A lone phenylalanine, set among helical leucines, is the most distinctive residue of the binding site considered here on GrpE, a protein from Pseudomonadota. Its greasy surroundings are bordered by arginines, lysines and a few short strands. All structures and binding outcomes below were computed, and none was measured.

The target sequence was: MQNARRRAEDEIAKARKFALESFAESLLPVLDSLEAGLAIQSATPEQIREGAEATLRQLRSALERNKVLEINPTAGAKFDPHHHQAISMVPANQEANTVVTVLQKGYSIAERVLRPALVTVAAPK

The starting minibinder, of 63 residues, was: SKSAVKQLKNLFKRLEKAMKEIKEAADDDDDDDDEEIIEMFAEIFIEIADELFKVLLDLIKES

The two are predicted to dock like this:
Amino acid sequence: MQNARRRAEDEIAKARKFALESFAESLLPVLDSLEAGLAIQSATPEQIREGAEATLRQLRSALERNKVLEINPTAGAKFDPHHHQAISMVPANQEANTVVTVLQKGYSIAERVLRPALVTVAAPK
Amino acid sequence: SKSAVKQLKNLFKRLEKAMKEIKEAADDDDDDDDEEIIEMFAEIFIEIADELFKVLLDLIKES
Repeated sequence: MQNARRRAEDEIAKARKFALESFAESLLPVLDSLEAGLAIQSATPEQIREGAEATLRQLRSALERNKVLEINPTAGAKFDPHHHQAISMVPANQEANTVVTVLQKGYSIAERVLRPALVTVAAPK
Repeated sequence: SKSAVKQLKNLFKRLEKAMKEIKEAADDDDDDDDEEIIEMFAEIFIEIADELFKVLLDLIKES
């Protein structure tokens, strides 16, 4: 009885360690891309911008592969208190309790909210 | 611009440090902290992505 519980706990710990190592490994291309961009001698502003764009794309892709997802509702989306935090209600030509503006993006990891999106919502008429 | 290169170098150092810390955390035997550690690193890398985007916006304004 105790051995079965301990074995289950060990398997959970191994799975979490694997996820942590996998997360690190997915970020290696991001590190390599940024290092390569910084190694360019006398880089033009365009070369710097192109390198930064490629690095950002790879970093966002690595985050998505590790189930880190952006919470960025479109204007008019229903307010969702599980994923959004309303800072204020504002007059707007749209249905009440719908998102008017995203003031700060949110993020989730594996469906758990790390940070809600900070929004304004349409006031009731 | 020189400001953008400086910011990218700082981002590289932060990324490199975070990668070292992940490796050290992966060797830790305390399994109660692993989920919290993963969330902490996700937040660090989200912040790095946001800052990298700000550098891109500044570079677009300069061009």

The binder's first helix lay along target L20, L27, L31, L34 and L38. Its second crossed that phenylalanine, F23, and reached target L56 and L59, with acidic side chains meeting target R112 and R115. At each step, changes were made to the baseline, meaning the best design so far, and judged against it. Every change refers to a binder position.

The first step, F12Y/F45W/L52F, weakened the modelled interaction and left the pose uncertain. Binder F12 had rested on target L31, L34, E35 and L38, F45 on target F23 and L27, and L52 on target A52, T55 and L56. All three replacements were larger and may have crowded these surfaces, although their effects could not be separated.

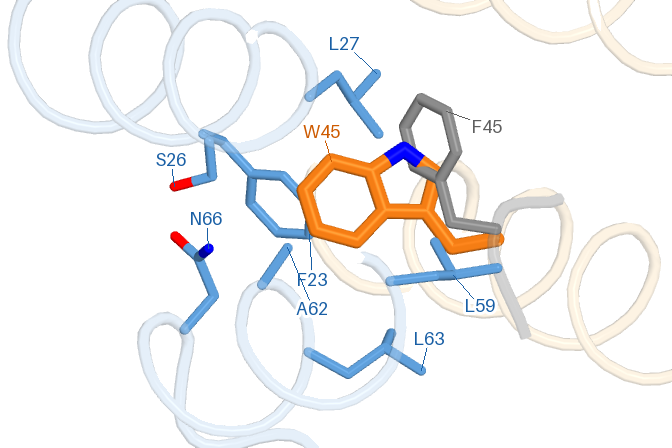
F45W is shown near target F23, L27 and L59, with the old side chain gray, the new one orange and target residues blue. Each close-up shows one of several predicted models, with close polar atoms joined by dashes; a bond that most other predictions lack is treated as absent in the text.

A25G was predicted to destabilize the complex severely, and no reliable pose emerged. The alanine, in the first helix, had only grazed target L20. So small a contact hardly explained the loss, but glycine favors helices much less than alanine and may have loosened the binder's fold.

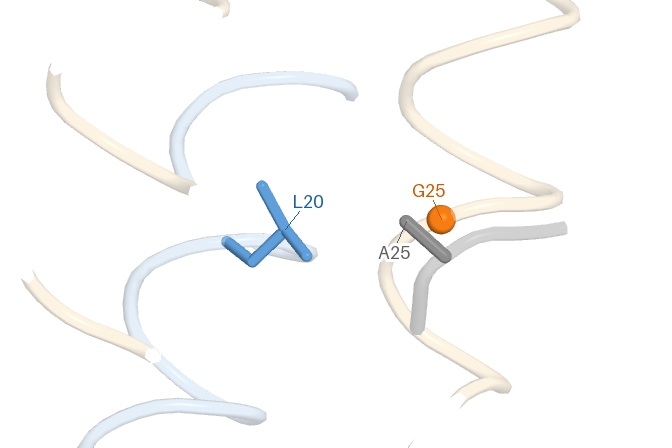
A25G is laid onto the baseline pose beside target L20.

With L11W, the modelled interaction became far weaker, again without a dependable structure. Binder L11 had made only marginal contact with target L34. A bulky indole may not have fitted there, either against the target or between the binder's helices.

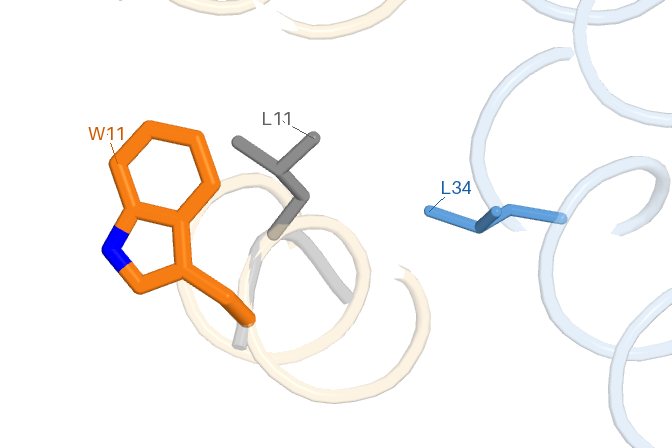
L11W is superimposed on the baseline pose next to target L34.

M19I/E39A strengthened the modelled interaction and became the baseline. Methionine in the first helix had touched target A24, L27 and L28, whereas isoleucine covered L27, L28 and L31, a leucine patch plausibly suited to a compact, branched side chain. Binder E16 also came to rest on target L31. In the second helix, E39A gave up a salt bridge to target R112 and most of its contact with L114, and binder E35 lost its own bridge to R112. The pair thus tolerated the loss of two ion pairs, though neither change was tested alone.

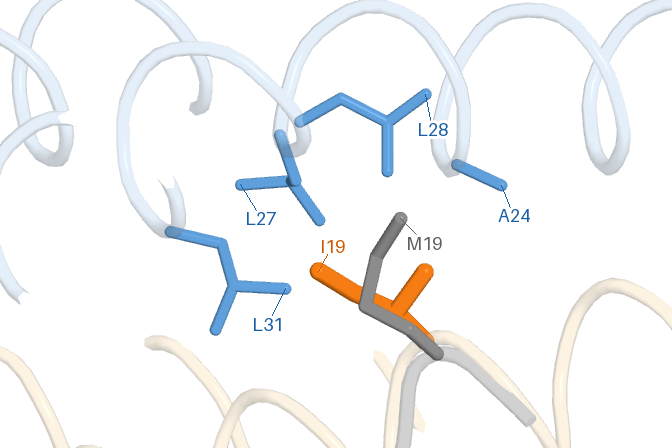
M19I appears with target A24, L27, L28 and L31.

The next step, E43R, was predicted to stabilize the complex and was carried forward. The glutamate, in the second helix, had scarcely reached target L114, and the arginine lay close to target R112. Neighboring positive charges would ordinarily repel, so the contacts did not explain the gain. One possibility was that the arginine eased repulsion within the very acidic binder.

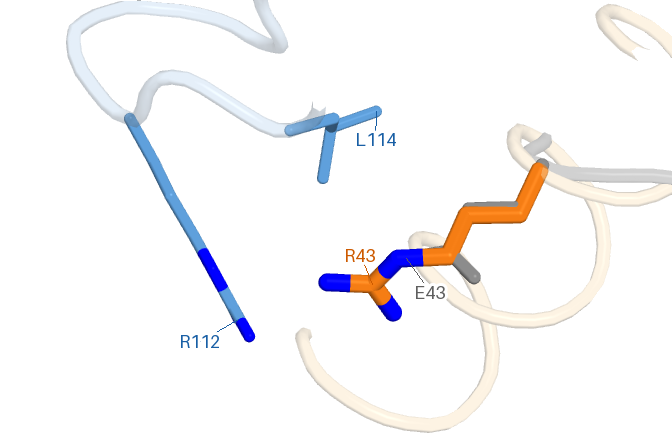
E43R is drawn beside target R112 and L114.

I19L/D50E/L52P made the modelled interaction much weaker, and the binder could not be placed with confidence. The changes affected the contact of I19 with the leucine patch, the salt bridge from D50 to target R115, and the packing of L52 on target A52, T55 and L56. Proline was the likeliest cause, since it lacks the backbone amide hydrogen needed within a helix, but the two conservative changes may have contributed.

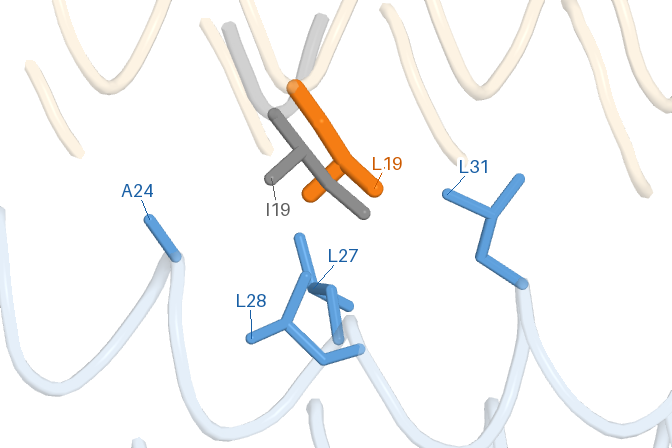
I19L is shown with target L27, L28 and L31.

R43K was predicted to destabilize the complex. Lysine kept the charge but, unlike the arginine near target R112, held no persistent contact. Farther away, binder A25 and D28 lost backbone hydrogen bonds to target R16, and binder D34 lost a salt bridge to it. Positive charge alone therefore seemed insufficient to account for the advantage of arginine.

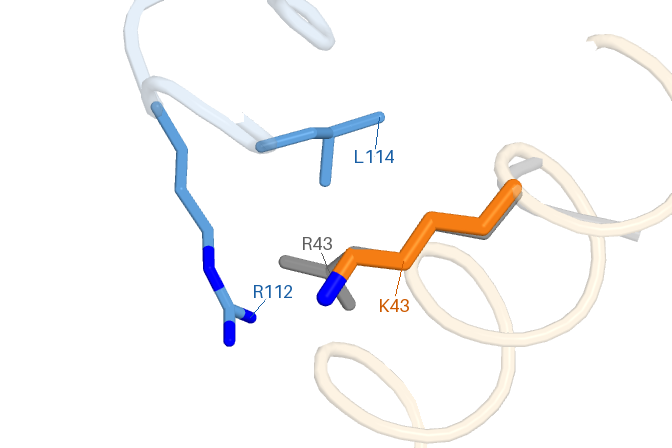
R43K is seen near target R112 and L114.

A large fall in predicted stability followed A42R/L56M/I60Q, all in the second helix. Binder A42 had lightly touched target F23, V68 and L114, while arginine packed on F23, V68 and I109 and hydrogen-bonded to the backbone of target N66. M56 kept the leucine's partners, target R49, A52, E53 and L56, and position 60 still only brushed target R49. Binder I22 and L59 gained contacts, but the backbone bonds to target R16 disappeared. Burying a charge among hydrophobic residues may have cost more than the new contacts returned, though this was not isolated.

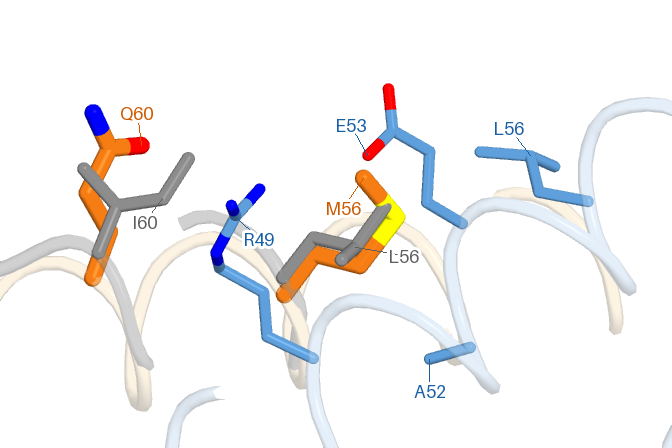
L56M and I60Q are shown with target R49, A52, E53 and L56.

A26T/A49R also weakened the modelled interaction greatly, leaving no trustworthy pose. Binder A26 had sat against target K17 and L20, and A49 against target L59. Threonine is a poorer helix former than alanine, and arginine would have brought a charge to a hydrophobic spot near target R60, K105 and R115. Either could have been responsible.

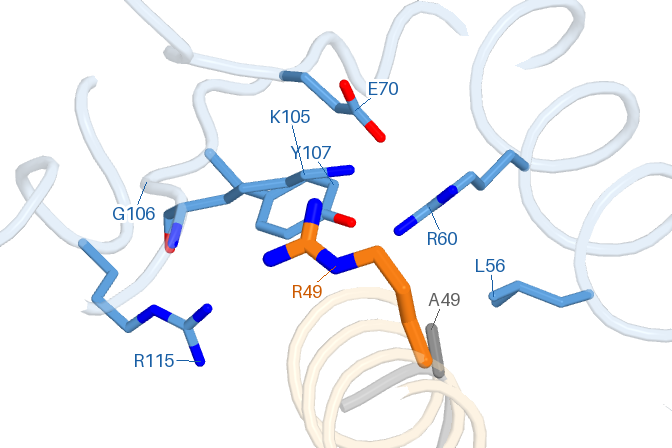
A49R is overlaid on the baseline pose near target R60, K105, Y107 and R115.

E36Q lowered the predicted stability of the complex. In the baseline, E36 of the second helix formed a salt bridge with target R112, which the similarly sized but neutral glutamine hardly touched. Binder A42 gained packing on target F23, and R43 a hydrogen bond to the backbone of target L114, yet these did not compensate. The negative charge appeared to matter here.

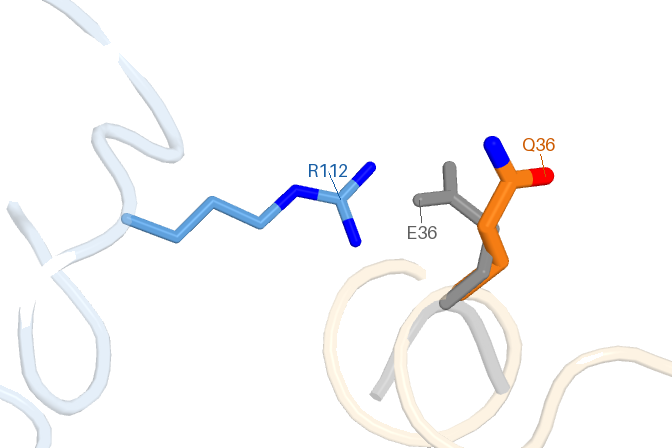
E36Q is drawn with target R112.

For L52F/L56A, the modelled interaction was far weaker and the binding geometry unresolved. The two binder leucines, one turn apart, had together covered target R49, A52, E53, T55 and L56. Enlarging one and shortening the other may have produced a clash beside a gap.

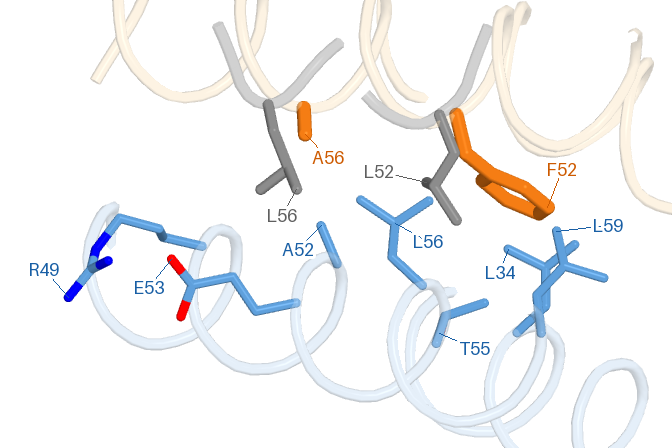
L52F and L56A appear against target R49, A52, E53, T55 and L56.

L52T on its own was predicted to destabilize the complex sharply. Threonine still touched target A52, T55 and L56, and binder R43 gained contact with target L114, so the identity of the partners did not explain the result. A shorter, polar side chain probably buried less hydrophobic surface and supported the helix less well. Every replacement of L52 had accompanied a loss, but only this one isolated the position.

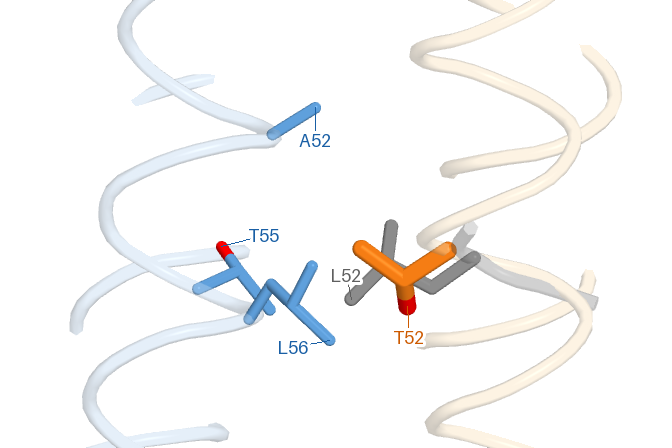
L52T is shown facing target A52, T55 and L56.

The modelled interaction grew stronger with D34V, which entered the baseline. Aspartate, near the beginning of the second helix, had packed on target R16 and formed a salt bridge with it. Valine kept the packing and added target L20. Binder I22 and F41 also closed onto target F23, and D32 gained a backbone hydrogen bond to R16. Extending the hydrophobic contact seemed to be worth more than an ion pair at the rim.

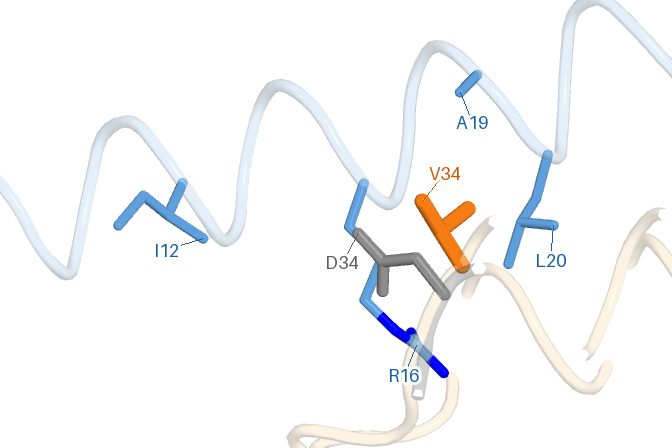
D34V is drawn among target R16, A19 and L20.

K9R/A49L/F53E was predicted to stabilize the complex and was adopted. R9, in the first helix, lay on target L38 as the lysine had. Where A49 had reached only target L59, leucine met target L56, L59, R60 and Y107, apparently filling spare room. Binder E53 retained the phenylalanine's contact with target L56 and added salt bridges to target R60 and K105. Packing was lost between binder I48 and target L59, and between binder L56 and target R49. The new contacts at 49 and 53 offered a plausible explanation, although the gain belonged to the three changes together.

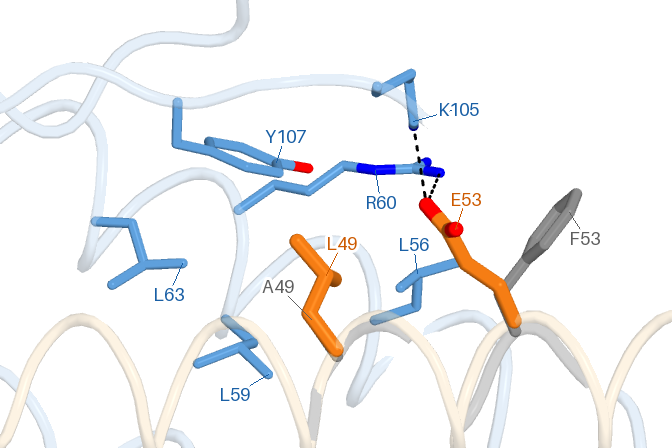
A49L and F53E are shown with target L56, L59, R60, K105 and Y107.

Q7K/V34L/S63Q left the modelled interaction essentially unchanged, so the baseline stood. Binder positions 7 and 63 had no lasting contact before or after. L34 added target A19 to the valine's partners, R16 and L20, and binder A26 gained target K17, but binder I37 and I38 lost their hold on target L20. The larger side chain seemed merely to redistribute the packing.

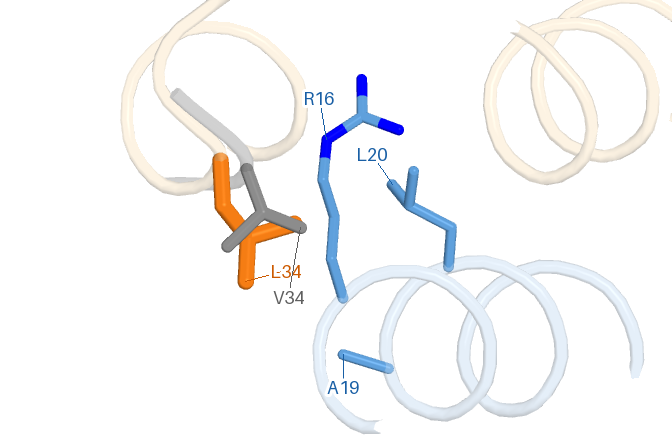
V34L is seen beside target R16, A19 and L20.

With E36M/I46L, the complex was predicted to be less stable. Methionine could not maintain the salt bridge to target R112, while leucine at 46 kept the contacts with target V68 and Y107. Binder L56 regained target R49, and R43 no longer sat close to target R112. The result agreed with E36Q in pointing to the lost charge, though an effect of I46L could not be excluded.

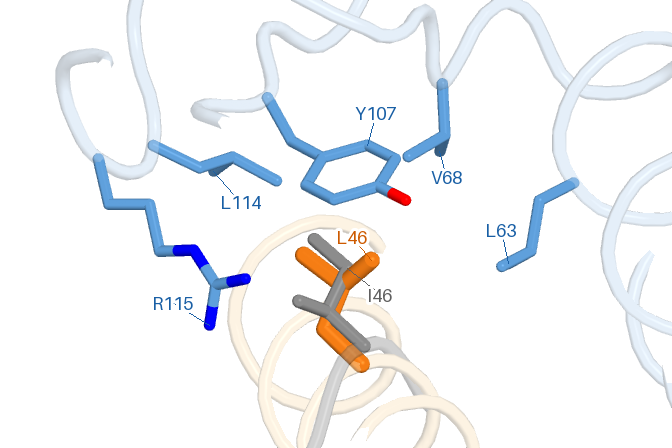
I46L is drawn with target V68, Y107, L114 and R115.

I19S/A25V weakened the modelled interaction. Serine only skimmed target A24 and L31, where isoleucine had covered L27, L28 and L31, and valine at 25 stayed as marginal to target L20 as alanine. Binder E16 lost its packing on target L31, and D27 its salt bridge to target K17. Uncovering the leucine patch was the most natural explanation, but valine may also have strained the helix.

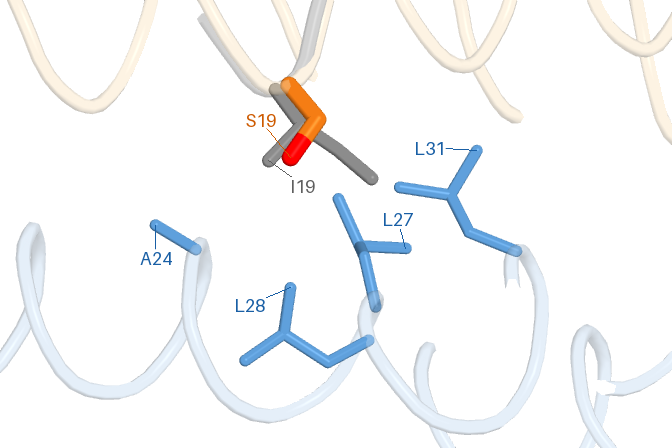
I19S appears opposite target A24, L27, L28 and L31.

The best design carried K9R/M19I/D34V/E39A/E43R/A49L/F53E. Its modelled interaction was far stronger than that of the starting binder, and its interface was predicted with confidence.

Its sequence was: SKSAVKQLRNLFKRLEKAIKEIKEAADDDDDDDVEEIIAMFARIFIEILDELEKVLLDLIKES

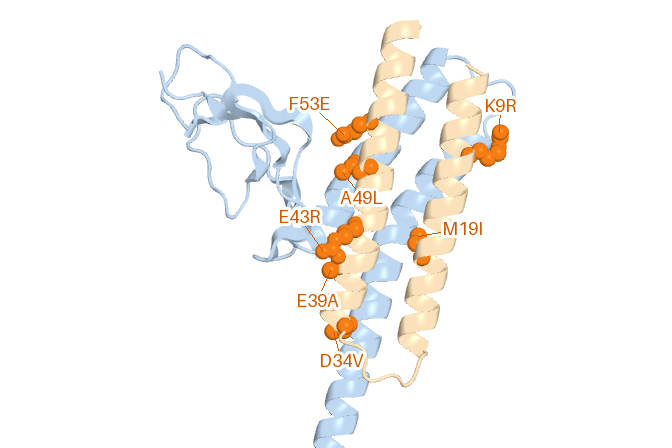
The whole final complex is shown with the target pale blue, the binder pale orange and the side chains that differ from the start as orange spheres.

Overall, the predictions favored a continuous hydrophobic face with charged partners at its edges. On the binder, F12, L15 and I19 covered the target stretch from L27 to L38, while I22, I38, F41 and F45 surrounded target F23. Position 34 suited an aliphatic residue against target R16 and L20, and binder L49 and L52 packed around target L56, with leucine at 52 especially hard to replace. Acids at binder positions 36, 50 and 53 met target R112, R115 and the R60 and K105 pair, respectively, with the evidence clearest at 36. Arginine was preferred at 43 for reasons that remained unclear. The predictions argued against tryptophan at 11, glycine at 25, threonine at 52 and a neutral residue at 36. Less directly, they also disfavored proline within a helix, larger aromatics at already packed positions, serine at 19 and arginine at 42 or 49.